The surface this antibody Fv covers is mostly helical and rich in charge, with a basic patch, a run of acidic side chains and some hydrophobic residues among them. It belongs to a cell division protein from Campylobacteraceae, of which the sequence below may be one domain. All structures and binding outcomes here come from a prediction model, and none has been measured.

Target: MNQNEINDLMYEVSVLLEAVLYFAGVDKKYLRKAAEVYVEMIDEALDDKDLKGVDEVIEVVKFLKADHPEFFKK

Starting antibody: VH: QVQLQESGPGLVKPSQTLSLTCSFSGFSSDPDKRVFGWIRQPSGKGLEWLAHIRFKDVKLYNPSLKSRLTISKDTSKNQVSLKITSVTAADTAVYFCAHLKSSPKYPDYWGQGTLVTVSS VL: DIQMTQSTSSLSASVGDRVTITCRASQSIYMDLNWYQQKPGKAVKLLIYYAEHLQSGVPSRFSGSGSGTDYTLTISSLQQEDFATYFCQQSINGRITFGQGTKLEIK

Predicted complex (target, then binder):
């Protein structure tokens, strides 16, 4: 895999995370910041939980919503 | 009610190590998962972030000072500590302890500050 | 590092005035902008978080707005207890920087 292919994949992952957050209820003006906070809180959100795959993402989004309701639409 | 209280030496001689302790109380959730940090303000000047420590002892230091700083947390004593080695007059400031909202976002609760003067 | 600039270092106003304090970031900070009030001898108080959200216990005369690099704090009707120094702050990538402060003085 060359560097251009890696960069394209990383871009797609980042925009998919923002789309996931958008559909989870994040206000559009906070999407970029909420994605940063999602990544920063993964370890805290999943601590002592035996979750795999998509369940990890679901749990981090739930944790984000509980901890940062200010990012979310009413 | 959330409280943070700084404790420091008041006066430190140049080249010595400055040690600061912050006692915290009033948090309703697990203090081990909370983020604490230190900010300083020289007289008549702006605020300068020094360091913070979060869940699993992850630490972040101001890169301009990182070689002289050590932050630690003892949740069994409800304390956060900062050491600054090899102090000079430039380290004279009011030192604030702060709680940072969720890993690491922004200082939402501050102590009243403690003055440390570096003088021979 | 992201530099935070408060172009006005000191501002004079009267009780009842509408006051606006500005803050500019050296690059986009995506609503990661907080406002603080500092009075001598007192703990610094968080006023506004994530550009526009009022901290609990802060009077509703305080509000925040902005996007991108340009942010403002507004006091809709200045009260005598509002003379203080006001700082903006960002924390992109965990690196915290503050504006140099704007001192609000009562005429």
């Amino acid at each position: 895999m060359n560097q251009n292919e890696i960069n394209d994949l990383m871009y797609e992952v980042s925009v998919l995370l923002e789309a996931v957050l958008y559909f989870a209820g994040v206000d559009k003006k906070y999407l970029r910041k909420a994605a940063e906070v999602y990544v920063e809180m993964i370890d805290e959100a999943l601590d002592d939980k035996d979750l795999k795959g998509v369940d990890e993402v679901i749990e981090v989004v739930k944790f984000l919503k509980a901890d940062h309701p200010e990012f979310f639409k009413k | 009610q959330v409280q943070l209280q700084e404790s420091g030496p008041g006066l430190v001689k140049p080249s010595q190590t400055l040690s600061l302790t912050c006692s915290f109380s009033g948090f309703s959730s697990d203090p081990d998962k909370r983020v604490f940090g230190w900010i300083r303000q020289p007289s008549g000047k702006g605020l300068e972030w020094l360091a913070h420590i979060r869940f699993k002892d992850v630490k972040l230091y101001n890169p301009s000072l990182k070689s002289r700083l050590t932050i630690s947390k003892d949740t069994s004593k409800n304390q956060v500590s900062l050491k600054i080695t090899s102090v000079t007059a430039a380290d004279t400031a009011v030192y604030f302890c702060a709680h940072l909202k969720s890993s690491p976002k922004y200082p939402d609760y501050w102590g009243q500050g403690t003055l440390v003067t570096v003088s021979s | 590092d992201i530099q935070m600039t408060q172009s006005t270092s000191s501002l004079s106003a009267s009780v009842g005035d509408r006051v606006t304090i500005t803050c500019r970031a050296s690059q986009s900070i995506y609503m990661d902008l907080n406002w603080y009030q500092q009075k001598p001898g007192k703990a610094v108080k968080l006023l506004i978080y994530y550009a526009e959200h009022l901290q609990s216990g802060v009077p509703s005369r305080f509000s925040g707005s902005g996007s991108g690099t340009d942010y403002t704090l507004t006091i809709s009707s200045l009260q005598q207890e509002d003379f203080a120094t006001y700082f903006c702050q960002q924390s992109i990538n965990g690196r915290i920087t503050f504006g140099q402060g704007t001192k609000l003085e009562i005429k």

Numbering is sequential along each chain. Antibody residues are marked VH or VL, and all others belong to the target. Each candidate is compared with the parent sequence, the best design up to that point.

Q: VL Met31, in CDR-L1, rests against target Lys29 and Tyr30. What happens with VL Met31Ala?

A: The candidate is far less likely to bind, by the model, and no reliable complex is predicted. Alanine is probably too short to cover the surface that methionine reaches. The parent sequence stays.

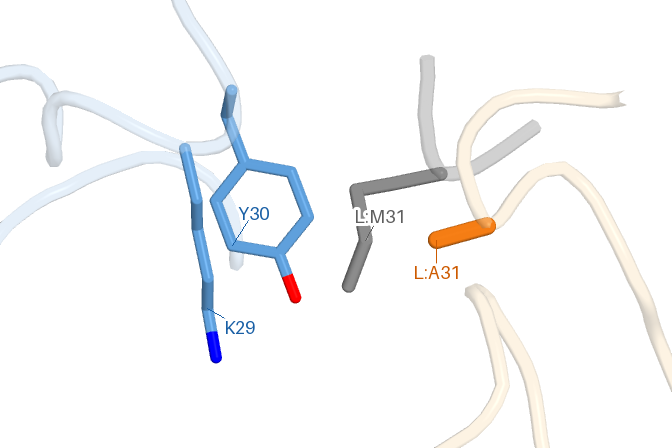
VL Met31Ala, with the old side chain in gray, the new one in orange, and target Lys29 and Tyr30 in blue. In every panel, a dashed line is a polar contact in that particular model; only those that persist from model to model count as bonds in the text.

Q: How does VL Met31Asn fare, at that same contact with target Lys29 and Tyr30?

A: It too scores far below the parent sequence, and its placement is uncertain. Alanine and asparagine differ in polarity but are both shorter than methionine, which suggests that a long, nonpolar side chain matters here. Methionine is retained.

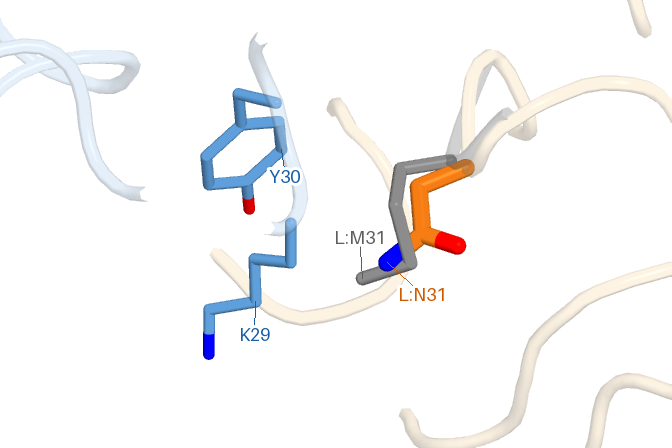
VL Met31Asn, laid onto the earlier design's pose, beside target Lys29 and Tyr30.

Q: VH Arg54, in CDR-H2, only grazes target Glu40. What does VH Arg54Asn do?

A: It is computed to be about neutral and is not kept. The asparagine finds no lasting partner, VH Phe55 leaves target Asp47, and VH Ser102 loses its hydrogen bond to Asp67. These contacts seem to contribute little in this parent sequence.

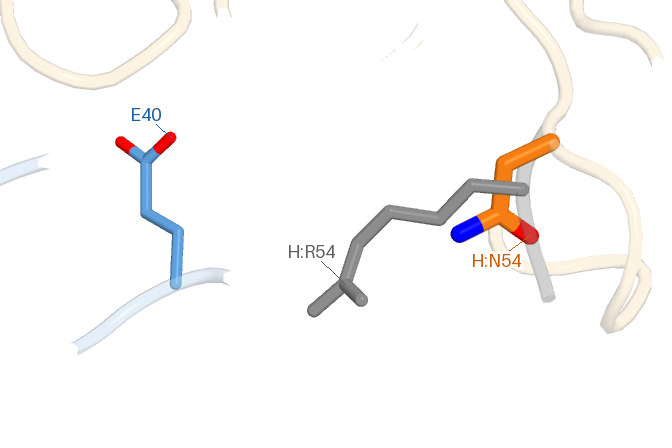
VH Arg54Asn beside target Glu40.

Q: VL Tyr30, in CDR-L1, lies against target Arg32. What is the effect of VL Tyr30Asn?

A: It is expected to hurt greatly and is dropped. The model cannot place this candidate with confidence. An aromatic ring offers arginine a broad face, which a small amide probably cannot replace.

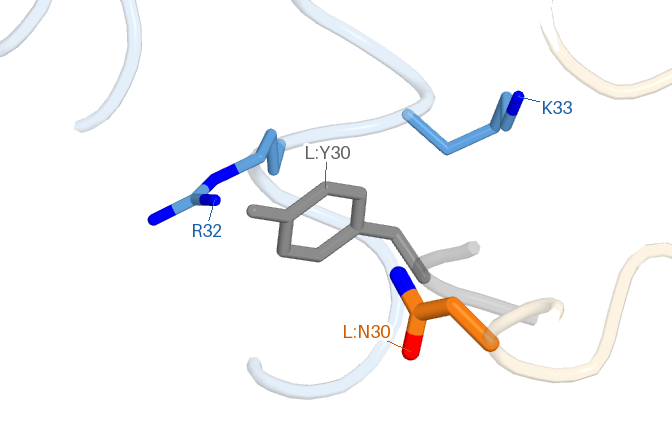
VL Tyr30Asn with target Arg32 and Lys33.

Q: VH Lys101, in CDR-H3, makes slight contact with target Asp67. What follows from VH Lys101Tyr?

A: The candidate scores about level with the parent sequence, which stays. Tyrosine hydrogen-bonds to the backbone of Asp67 and leans on His68, while VL His53 loses its bond to the backbone of Glu70. The gains and the loss may cancel.

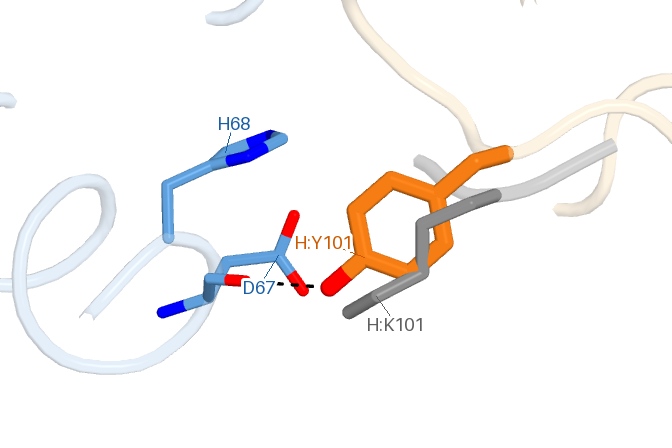
VH Lys101Tyr with target Asp67 and His68.

Q: VH Val58, in CDR-H2, has no consistent contact with the target. What about VH Val58Lys?

A: This substitution is expected to help, and the candidate becomes the parent sequence. Lysine forms a salt bridge with target Asp43. Its length and positive charge probably let it engage an acid that the short, neutral valine cannot.

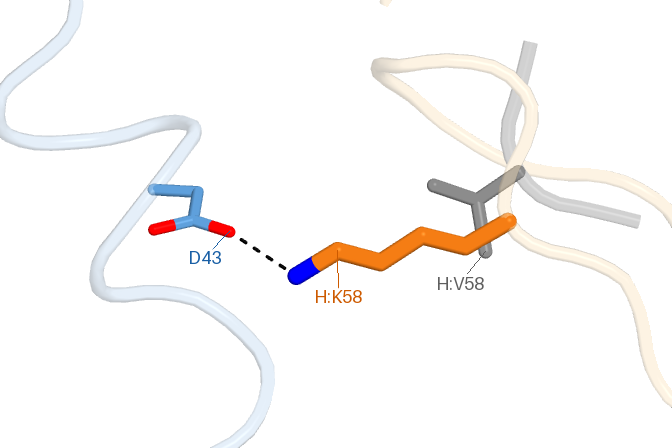
VH Val58Lys beside target Asp43.

Q: VL Glu52, in CDR-L2, forms a salt bridge with target Lys29 and a hydrogen bond with target Tyr30. How does VL Glu52Met compare?

A: It is computed to be unfavorable, so glutamate stays. Methionine merely brushes those residues. It is similar in length but uncharged and a poor hydrogen-bond partner, so the carboxylate appears to be what counts.

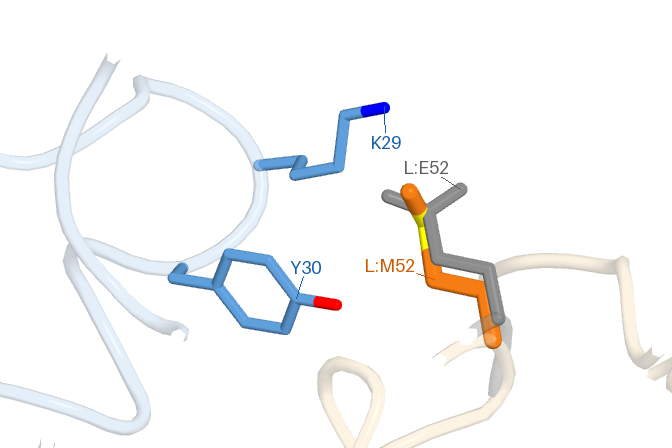
VL Glu52Met with target Lys29 and Tyr30.

Q: VL Tyr30Asp puts an acid where the ring meets target Arg32. How does it fare?

A: By the model, the candidate is far less likely to bind, and it is set aside. No trustworthy arrangement of the complex emerges. Since asparagine also fares poorly, the ring's shape and area probably matter more than an opposite charge.

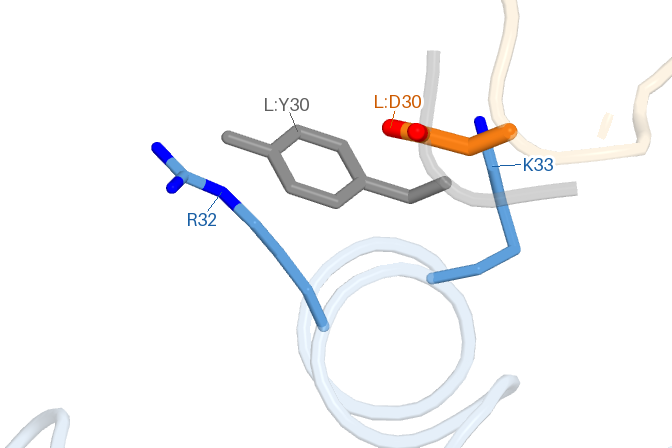
VL Tyr30Asp with target Arg32 and Lys33.

Q: In the current parent sequence, VH Ser102 of CDR-H3 touches target His68 and hydrogen-bonds to it. What does VH Ser102Arg bring?

A: It is expected to make little difference and is not kept. Arginine forms salt bridges with Glu44 and Asp67, lies along Glu44, and bonds to His68 through its own backbone. The cost of ordering a flexible side chain and stripping water from its charge may offset the new pairings.

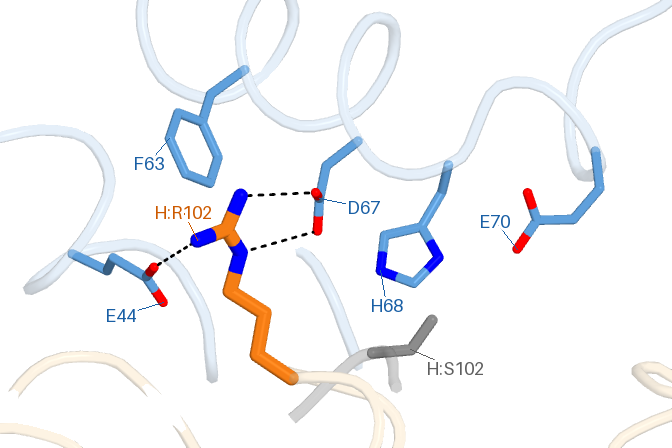
VH Ser102Arg among target Glu44, Phe63, Asp67, His68 and Glu70.

Q: Its neighbor VH Ser103 is in marginal contact with target Glu40. What happens with VH Ser103Gly?

A: The candidate scores above the parent sequence and replaces it. Glycine itself only skims Val37, Glu40 and Met41. Around it, VH Arg54 gains a salt bridge with Glu44, the VH Ser102 backbone bonds to His68, and VH Pro104 settles against His68. Removing the side chain probably lets the loop sit closer or bend more comfortably.

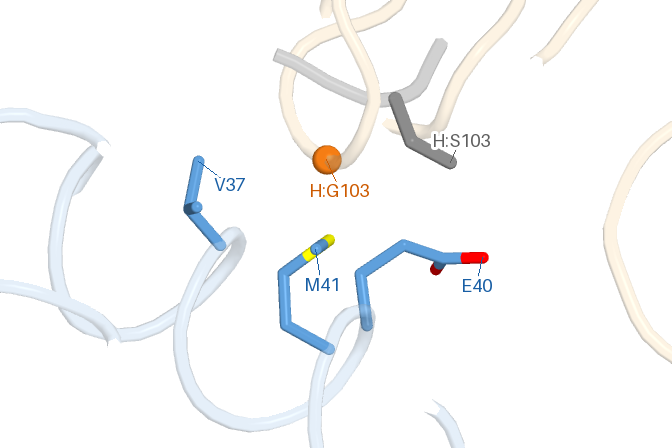
VH Ser103Gly with target Val37, Glu40 and Met41.

Q: VH Pro104 now sits against target Val37 and His68. What does VH Pro104Gly do?

A: It is computed to be strongly unfavorable, and proline stays. Glycine holds no stable contact, VH Arg54 loses its salt bridges with Glu40 and Glu44, and VH Lys101 leaves His68. VH Ser102 gains contact with His68, but VH Lys105 comes near the like charge of target Lys33. Proline probably supplies both packing and the stiffness that positions its neighbors.

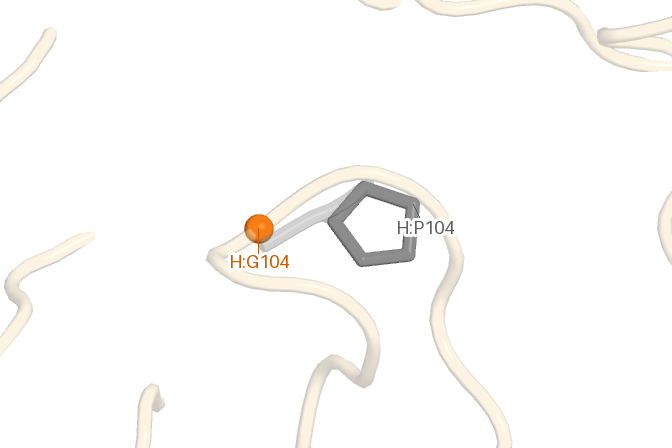
VH Pro104Gly, with the old binder laid onto the new pose and no target residue near enough to draw.

Q: VH Lys105, also in CDR-H3, forms a salt bridge with target Glu40. How does VH Lys105Tyr compare?

A: The model finds it about as likely to bind, and lysine stays. Tyrosine lies against Glu40 and hydrogen-bonds to it, while Glu44 trades its salt bridge with VH Arg54 for a hydrogen bond with VH Ser102. This looks like an even exchange.

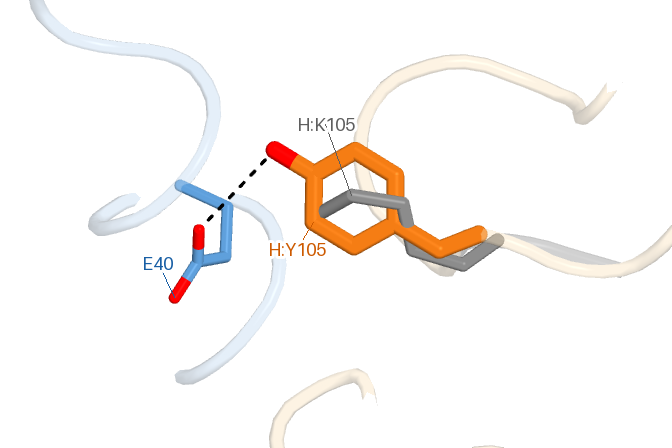
VH Lys105Tyr beside target Glu40.

Q: VL Tyr50, in CDR-L2, contacts target Tyr30, Lys33, Glu70 and Phe71, and its backbone hydrogen-bonds to target Tyr30. What follows from VL Tyr50Thr?

A: The substitution is computed to be favorable and joins the parent sequence. Threonine still meets target Tyr30, Glu70 and Phe71, although the hydrogen bond and the Lys33 contact go. Target Lys33 now bonds to the backbone of VL Ser91, suggesting that the bulky ring crowds this lysine and threonine leaves it room.

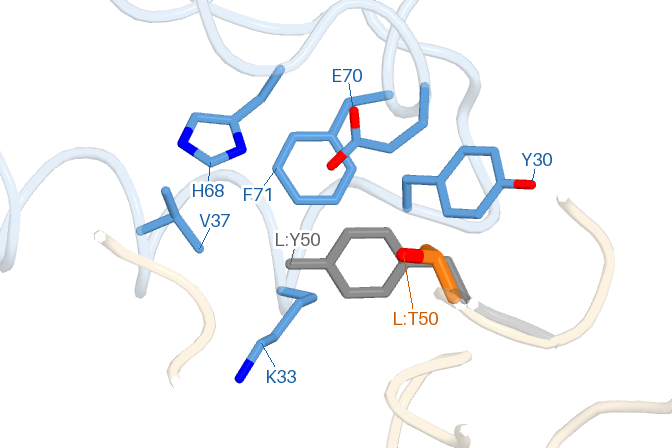
VL Tyr50Thr among target Tyr30, Lys33, Val37, His68, Glu70 and Phe71.

Q: VH Gly103 lightly touches target Val37, Glu40 and Met41. What is the effect of VH Gly103His?

A: The candidate scores far below the parent sequence and is dropped, with no dependable complex predicted. Glycine outranks both serine and histidine here, which suggests very little space between the loop and the helix.

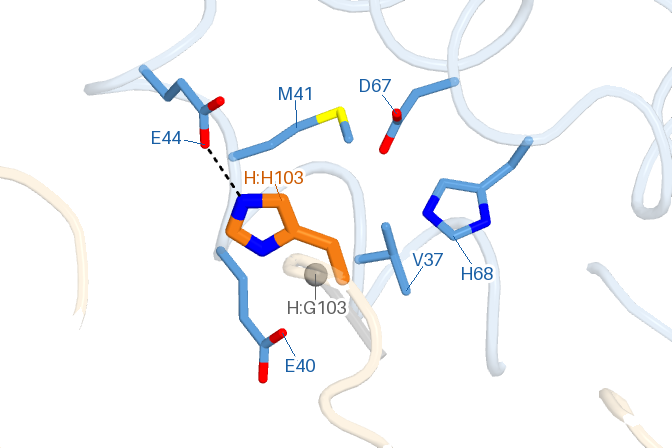
VH Gly103His among target Val37, Glu40, Met41, Glu44, Asp67 and His68.

Q: With VL Thr50 in place, VH Lys105 still pairs with target Glu40. What does VH Lys105Tyr do in this setting?

A: Again it is computed to be about neutral and is not kept. Tyrosine touches and hydrogen-bonds to Glu40, and VH Ser102 bonds to Glu44. VH Arg54 loses its salt bridge with Glu44 and its bond to the Glu40 backbone, and VH Lys56 leaves Asp43. Glu40 seems to accept either a charged or a neutral donor.

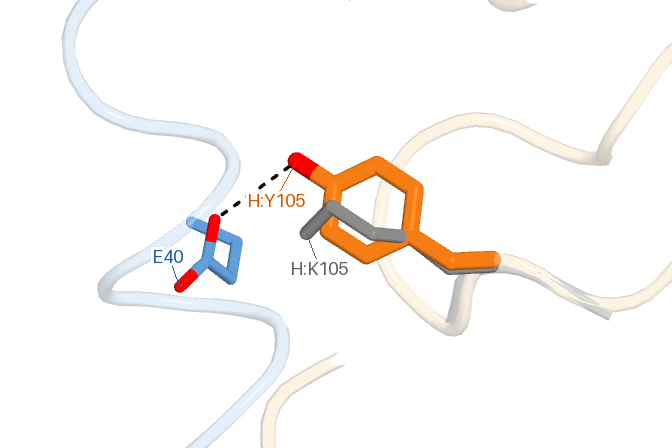
VH Lys105Tyr with target Glu40.

Q: VH Ser102 now rests on target Met41, and its backbone bonds to His68. What about VH Ser102Pro?

A: It scores about the same as the parent sequence, so serine stays. Proline preserves the Met41 contact and the backbone bond to His68, which implies that the serine hydroxyl is dispensable.

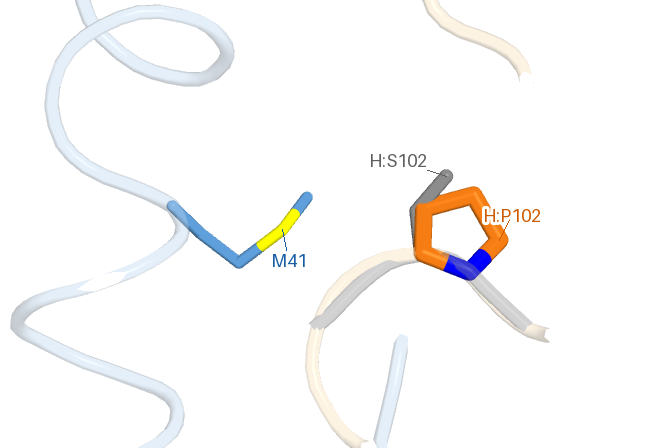
VH Ser102Pro beside target Met41.

The best design overall carries VH Val58Lys + VH Ser103Gly + VL Tyr50Thr. By the model, it is far more likely to bind than the starting antibody, and its interface is predicted with confidence.

Final antibody: VH: QVQLQESGPGLVKPSQTLSLTCSFSGFSSDPDKRVFGWIRQPSGKGLEWLAHIRFKDKKLYNPSLKSRLTISKDTSKNQVSLKITSVTAADTAVYFCAHLKSGPKYPDYWGQGTLVTVSS VL: DIQMTQSTSSLSASVGDRVTITCRASQSIYMDLNWYQQKPGKAVKLLIYTAEHLQSGVPSRFSGSGSGTDYTLTISSLQQEDFATYFCQQSINGRITFGQGTKLEIK

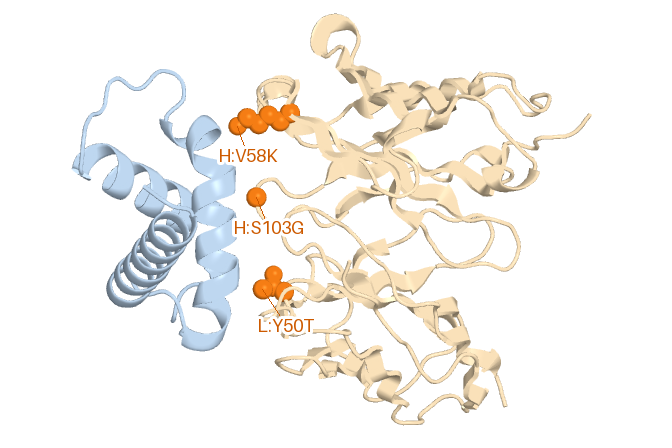
The whole final complex, with the target in pale blue, the binder in pale orange, and side chains that differ from the start as orange spheres.

Against the target's basic patch, the predictions favor an aromatic ring at VL 30 for Arg32, a long nonpolar side chain at VL 31, and an acid at VL 52 for target Lys29 and Tyr30. At VL 50, compact threonine is preferred to tyrosine. VL Asp32 also pairs with target Lys33, though no candidate tests it.

Against the acidic stretch, they favor lysine at VH 58 for Asp43, alongside modelled salt bridges from VH Lys33, VH Arg54 and VH Lys105. Near target Val37, Met41 and His68, CDR-H3 scores best with glycine at VH 103 and proline at VH 104, while VH 101, 102 and 105 tolerate the substitutions tried.

The predictions argue against shortening VL 30 or VL 31, removing the charge at VL 52, adding bulk at VH 103 and loosening VH 104. They give no reward for added contacts alone, even salt bridges, as arginine at VH 102 shows.